Designing a minibinder against a putative quinol monooxygenase

An isoleucine sits among glutamates, prolines and lysines on a largely helical face of a putative quinol monooxygenase from Vagococcus sp. That face is the site for a 68-residue minibinder. All structures and binding outcomes here come from computation, and none has been measured.

Target sequence: MITLIAEDFIHPESIEIVKPIYTKLIDETRKESGCISYHLHQDLKQPGHFVFIEKWQDEQAIQNHVDSPHFKKLVPLIDKHIFQEAKYMRLSDF

Starting binder: MEPREIELDPDEIEVFLEYFGIDPEEDLEDFDGVPVLVMPSEYYEVVFVLYKDEDGEPRMRAFIFRLD

Modelled complex:
């Protein structure tokens, strides 16, 4: 099992534009057989700072996610509204 | 201050309409370019304007107002 922490930095002006897109991405991602969990959180102090906490079965599940039609369609739409490159952490069970 | 304007592209519009359950064929002819949705947030009010262009294609603009 692999845990991903993904931090997105969205222009605050665009938050209401990206919310439907994030919702669609989450709904489709949770249907993937390799997705154990997929949750988006908002930073309470920084409205445009969004944090994904994701759990995947293995590296192949992550690769399948990145190659998925919903990832390829929706992630570029979100990326139009970033003000900083996303940050990622890959974590194993202890 | 003048609001910032962002035009949504066709794929963003498609996702937006699906999310809110808006039918452009039934709703847009009655709006004539008036505000469709107003979304307040902590620092901004966002007004979405949905309309059809000359070719009948849906267009959407977001007008972003700071809440100073």
């Amino acid at each position: 099992m692999i845990t991903l922490i993904a931090e997105d930095f969205i222009h605050p002006e665009s938050i209401e534009i990206v919310k439907p897109i994030y919702t669609k991405l989450i709904d489709e991602t949770r249907k993937e057989s390799g997705c154990i969990s997929y949750h988006l959180h908002q930073d309470l102090k920084q409205p445009g700072h969004f944090v994904f906490i994701e759990k995947w079965q293995d590296e192949q599940a992550i690769q399948n996610h990145v190659d998925s039609p919903h990832f390829k369609k929706l992630v570029p739409l979100i990326d139009k509204h970033i003000f900083q490159e996303a940050k990622y952490m890959r974590l194993s069970d202890f | 201050m003048e609001p910032r304007e962002i035009e949504l592209d066709p794929d963003e519009i498609e996702v937006f309409l699906e999310y809110f359950g808006i039918d452009p064929e039934e709703d847009l002819e009655d709006f004539d370019g008036v505000p469709v949705l107003v979304m307040p947030s902590e620092y901004y009010e966002v007004v979405f304007v949905l309309y059809k262009d000359e070719d009948g294609e849906p267009r959407m603009r977001a007008f972003i107002f700071r809440l100073d």

In the starting model, the binder's strands cover target E13, E16 and that isoleucine, I17. Its first helix runs across target P20, I21 and L77, with acidic residues meeting target K24, K73 and K80. Replacements are always in the binder, and each variant is compared with the template, the best design so far.

What would you expect D11T+E12R+Y43F to do to the strength of binding? Prediction: probably weaken it greatly, so the template stays. In the template, binder D11 lies against target K73 and L77, binder E12 forms a salt bridge with target K80 and a hydrogen bond with H81, and binder Y43 rests on target P47. The variant cannot be placed reliably on the target. Losing two acids and adding an arginine beside lysines may cause repulsion, but no single replacement can be blamed.

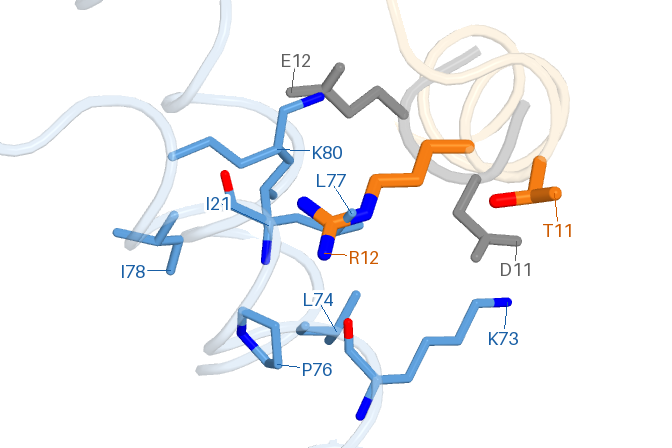
E12R and D11T, overlaid on the earlier pose near target K73, L77 and K80, with old side chains gray, new ones orange and target residues blue. Throughout, dashed lines are the polar contacts of just the one model drawn; the description keeps to bonds found in a majority of the models.

Is there any binding penalty from F20W+D27A? Prediction: none; it is a bonus, and this variant becomes the template. Binder F20 only grazes target P20, and the tryptophan makes no lasting contact. Neither does binder position 27, before or after. Binder V15 gains a contact with target K24, but the contacts do not really explain the improvement.

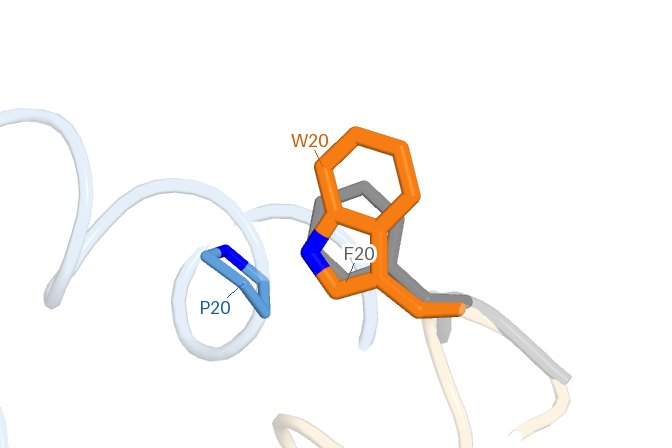
F20W beside target P20.

Is binding lower or higher after R4Q+Y19L? Prediction: much lower, and both replacements are dropped. Binder R4 on the first strand forms a salt bridge with target E13, which glutamine hardly reaches. On the helix, leucine keeps the tyrosine's contacts with target P20 and T23, though with a smaller surface, and binder V15 loses target K24. Weaker coverage of target E13, the loss of the ring, or both could be responsible.

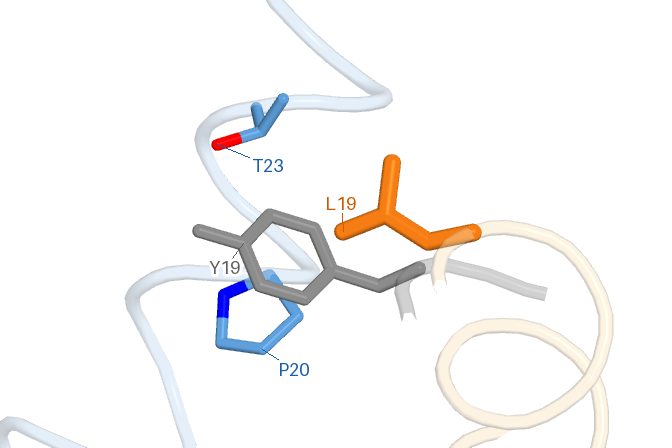
Y19L with target P20 and T23.

Can E12H+E14A+Y19K+F48L be regarded as beneficial for engaging the target? Prediction: no, it is highly detrimental, and the template is unchanged. The replacements remove the acids that pair with target K80 and K73, the ring over target P20 and T23, and the ring over target E16 and I17. No dependable bound arrangement emerges. The binder probably gives up too much charge pairing and nonpolar surface at once.

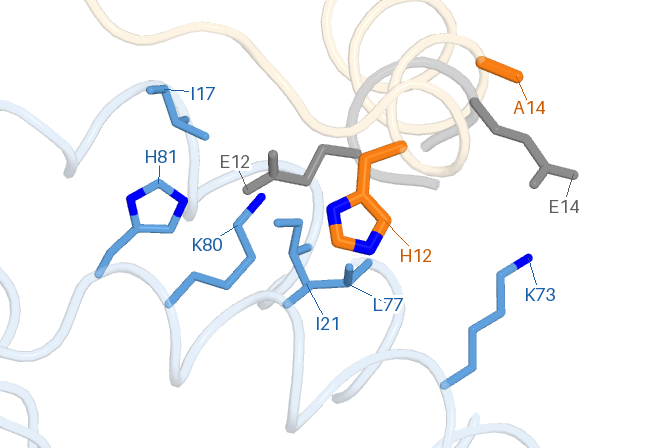
E12H and E14A, overlaid on the earlier pose near target K73, L77, K80 and H81.

Does D30E+M39R+P40E+V46T make the binder stick better? Prediction: yes, it improves binding, and all four replacements are carried forward. Binder M39, on the second strand, has no stable contact in the current template. Arginine there lies along target E16 and forms a salt bridge with it, despite also approaching the positive target K19. Threonine at binder position 46 touches target E16 less than valine does, while positions 30 and 40 stay out of contact. The new charge pair is the likeliest contributor, though it is not tested alone.

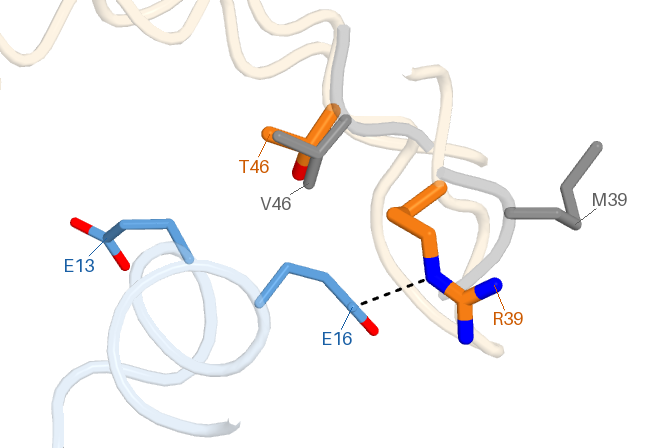
M39R and V46T with target E13 and E16.

Gain, loss or no change from D11W+E12I? Prediction: a loss, so neither is kept. Tryptophan retains the aspartate's contacts with target K73 and L77 and adds L74. Isoleucine keeps target L77 but gives up K80 and H81. Further along the helix, binder E14 loses its salt bridge to target K73, and binder V15 leaves target P20 and I21. The added nonpolar bulk seems to reseat the helix at the expense of its existing fit.

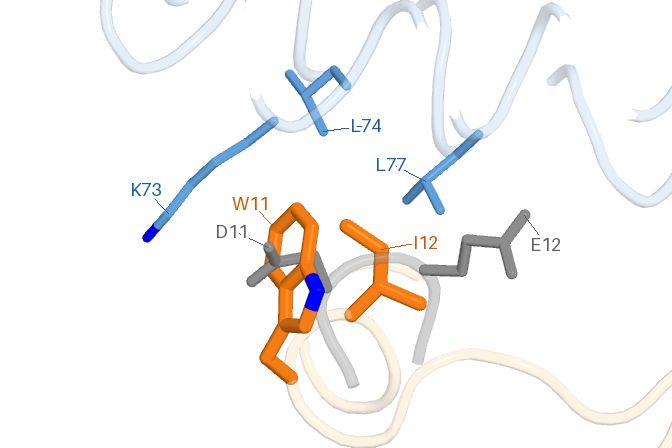
E12I and D11W with target K73, L74 and L77, the old binder overlaid on the new pose.

What, if anything, should D9E+Y44K do to binding strength? Prediction: probably weaken it sharply, leaving the template in place. Binder Y44, on the third strand, lies against target P12 and E13, whereas lysine offers only a hydrogen bond to the backbone of P12. The longer acid at binder loop position 9 touches target K80 without the former salt bridge. Binder E12 also loses target K80, and binder Y43 loses target P47. Both ends of the interface appear to loosen.

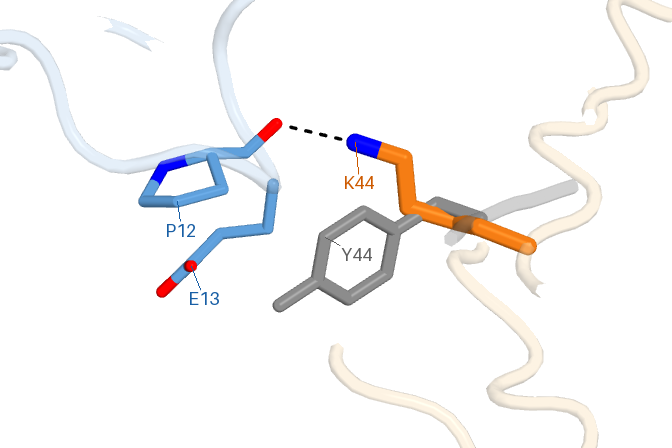
Y44K with target P12 and E13.

Any binding penalty from V34T+T46V? Prediction: none, and no bonus either, so the template stands. Binder position 34 is out of contact with either side chain. Restoring valine at position 46 restores the fuller contact with target E16, to no evident benefit. This strand position seems to accept either small branched residue, which suggests that V46T did not drive the earlier gain.

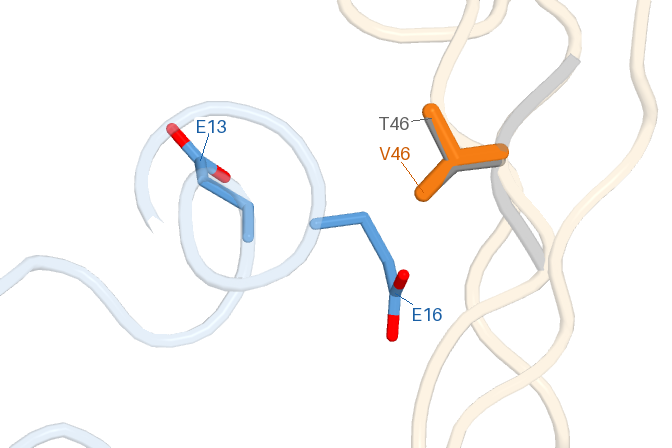
T46V with target E13 and E16.

Does binding end up lower or higher with T46Y+I64H? Prediction: far lower, and the pair is discarded. Where threonine only brushes target E16, tyrosine contacts E13 and E16 and hydrogen bonds to the backbone of target P12 and E13. Histidine on the fourth strand touches target E13, as isoleucine does. However, binder R4 loses its salt bridge to that glutamate. Two rings may crowd this area, and extra hydrogen bonds do not guarantee a better design.

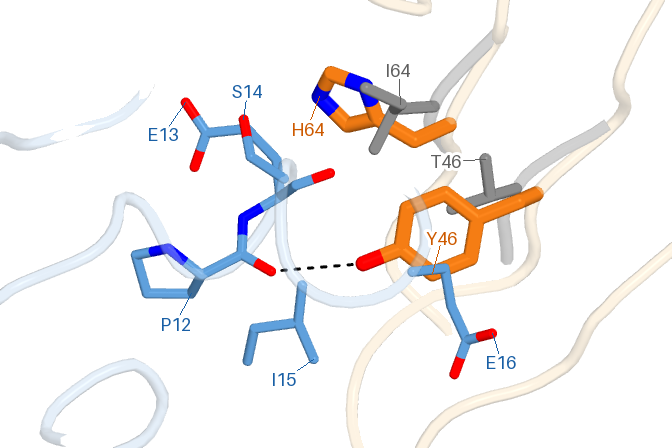
T46Y and I64H beside the target stretch from P12 to E16.

Is Y44N+A62H beneficial for engagement of the target? Prediction: no, it is strongly detrimental and is not adopted. Asparagine loses the tyrosine's hold on target P12 and E13, and neighbouring binder Y43 again leaves target P47. Histidine at binder position 62 still meets target I17, but puts a larger, polar group where alanine faces a hydrocarbon side chain. Either replacement could hurt, although this result and the Y44K variant together hint that position 44 needs its ring.

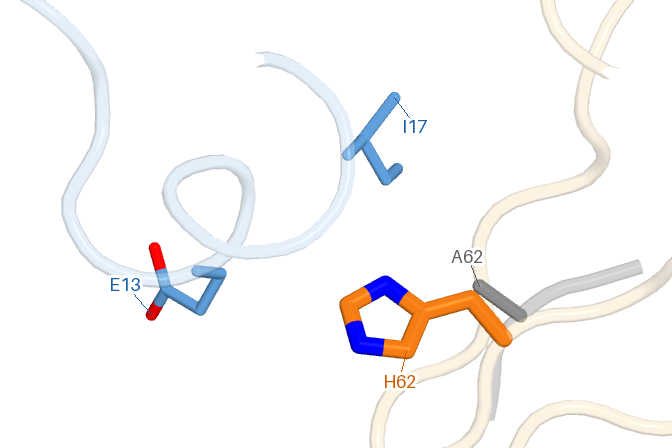
A62H with target E13 and I17.

Would D9T+E12L+E30D help the binder stick to the target? Prediction: no, it makes binding worse, and the template is retained. Threonine and leucine remove both of the binder's salt bridges to target K80. Leucine instead meets target I21 and L77, while position 30 remains out of contact. Binder F16 gains target I17 and P20, but binder L8 loses target I17, binder D11 loses target L77, and binder E14 loses its pairing with target K73. The new nonpolar contacts apparently fail to compensate.

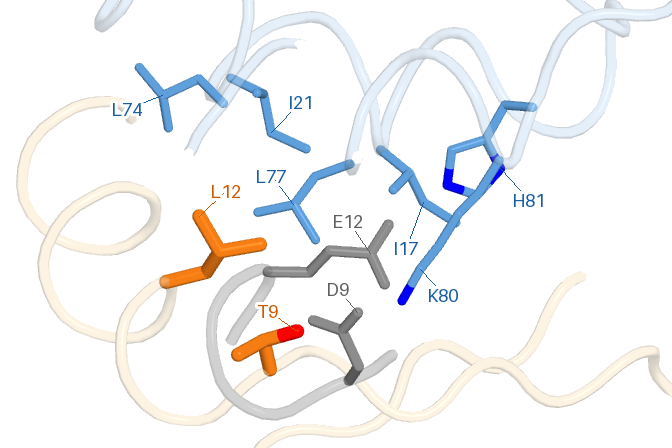
E12L and D9T near target I21, L77, K80 and H81.

Gain, loss or no change from E12N+Y44F+F48I? Prediction: a loss, and none of the three is kept. Asparagine touches target I21 and L77 without the glutamate's links to K80 and H81. Phenylalanine at binder position 44 preserves the contacts with target P12 and E13, although binder Y43 loses target P47. On the third strand, isoleucine scarcely reaches target I17, where binder F48 covers both E16 and I17. That thinner coverage is a plausible cause, but it is not isolated.

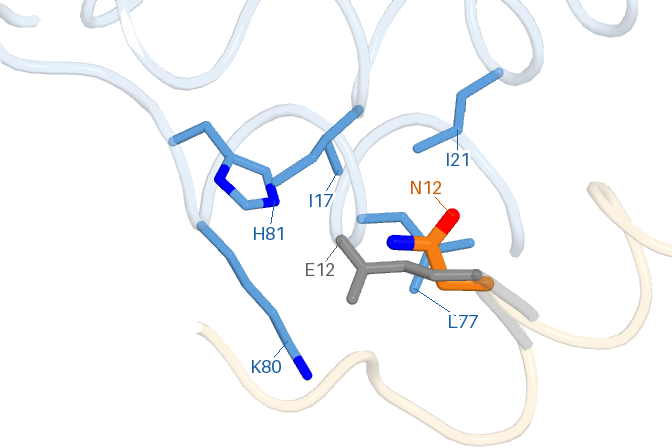
E12N near target I21, L77, K80 and H81.

What effect on binding would you expect from R4I+E29A? Prediction: it probably strengthens binding, and the variant becomes the template. Isoleucine trades the arginine's salt bridge for close contact with the same target E13. Binder position 29 makes no lasting contact either way. The salt bridge is therefore dispensable in this model. A glutamate has a hydrocarbon stem as well as a charge, and isoleucine may cover it in a way the earlier glutamine does not.

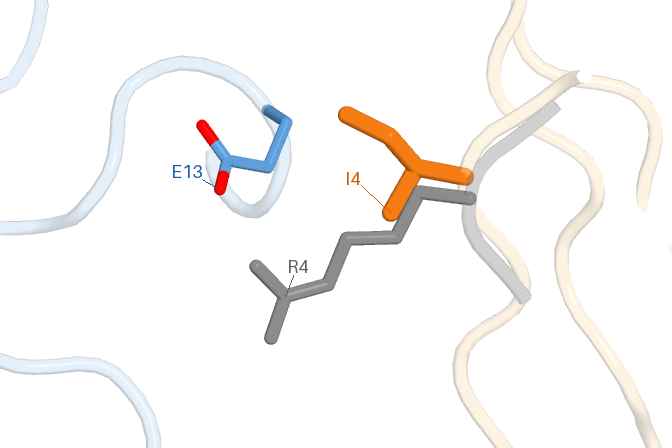
R4I with target E13.

Does E12T+F63Y carry a binding penalty? Prediction: no penalty, and no bonus either; the template stays. Threonine gives up the glutamate's bonds to target K80 and H81 and only skims target I17, I21 and L77. Binder position 63 is out of contact in both forms. These polar bonds look less essential than the earlier variants might suggest, since each of those also changes other interface residues.

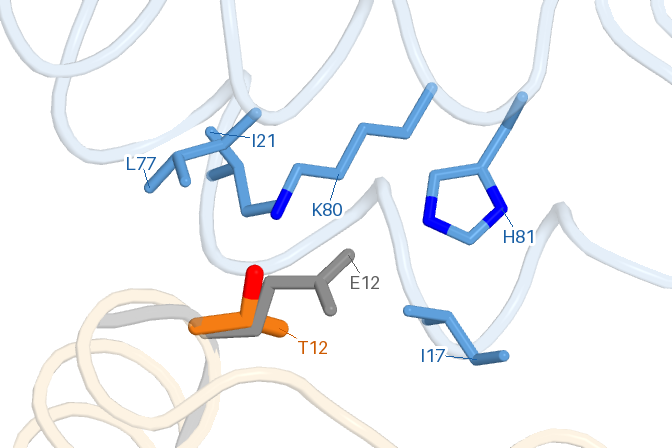
E12T near target I17, I21, L77, K80 and H81.

Is binding lower or higher after L37M+Y43L? Prediction: neither; it is essentially the same, and the template is not replaced. Binder position 37 has no stable contact before or after. In the loop, leucine rests against target P47 just as tyrosine does. A nonpolar side chain seems sufficient against this proline, with no need for a ring or hydroxyl.

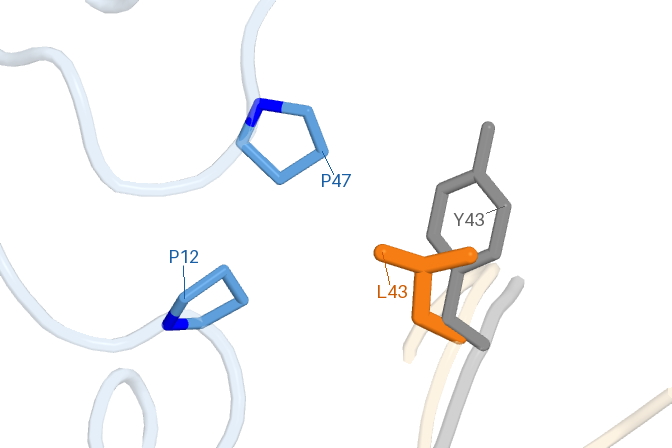
Y43L with target P12 and P47.

Can E12T+Y43L+I64A be considered beneficial for engaging the target? Prediction: yes, it is beneficial, and all three enter the template. Threonine again makes only light contacts in place of the glutamate's bonds, while leucine now reaches target P12 as well as P47. Alanine keeps the isoleucine's contact with target E13. Binder I6, F16 and S41 gain target E13, P20 and I15, respectively. The first two replacements appear earlier in neutral variants, so the smaller residue at position 64 may let the binder settle closer, though the combination could be what matters.

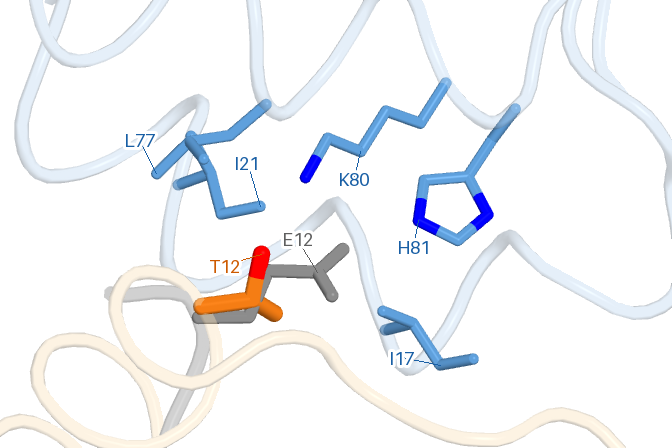
E12T with target I17, I21, L77, K80 and H81.

Does R39Q+F48L make the binder hold the target better? Prediction: no, it makes binding worse, so the template is kept. Glutamine still touches target E16 but cannot form the arginine's salt bridge. Leucine loses the phenylalanine's contact with target E16 and hardly meets I17. Binder T46 picks up target E16, while binder S41 loses target I15. The missing charge and the missing ring may both contribute.

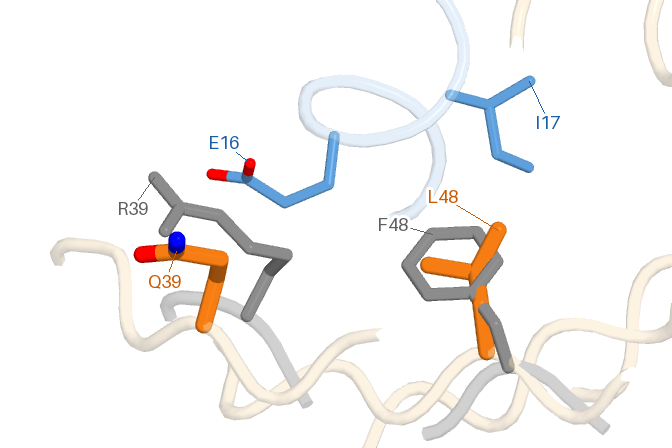
R39Q and F48L with target E16 and I17.

The best design overall is the template formed by E12T+Y43L+I64A, which also carries F20W+D27A, D30E+M39R+P40E+V46T and R4I+E29A. It has a confidently modelled interface and is predicted to bind far better than the starting binder.

Final binder: MEPIEIELDPDTIEVFLEYWGIDPEEALAEFDGVPVLVRESELYETVFVLYKDEDGEPRMRAFAFRLD

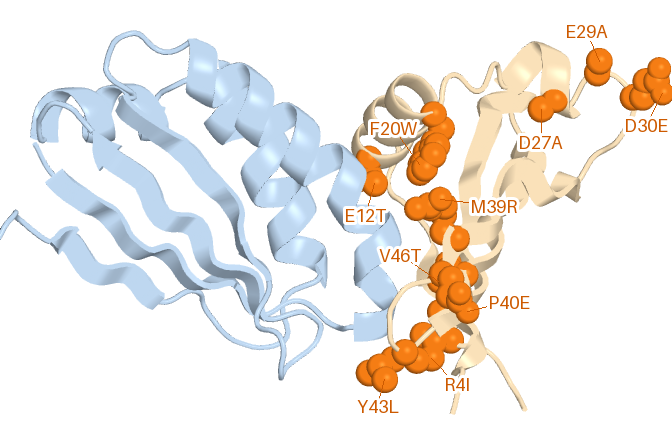
The final complex, with the target pale blue, the binder pale orange and side chains that differ from the start as orange spheres.

The predictions favor a close, mostly nonpolar cover over target P12, E13 and I17. On the binder, that means isoleucine at position 4, aromatic rings at 44 and 48, small residues at 46, 62 and 64, and a nonpolar residue at 43 facing target P47. Binder I6 and L8 complete the cover over target I17, while binder V15, F16 and Y19 lie around target P20. The favored design also pairs binder R39 with target E16, and binder D9, E14 and E18 with target K80, K73 and K24. Binder position 12 can be glutamate or threonine.

Most of these preferences are inferred from combined replacements. With that caution, the predictions argue against removing the rings at binder positions 19, 44 and 48, crowding the strands with bulky residues near target E13 and I17, or stripping several acids from the part of the binder that faces the target's lysines.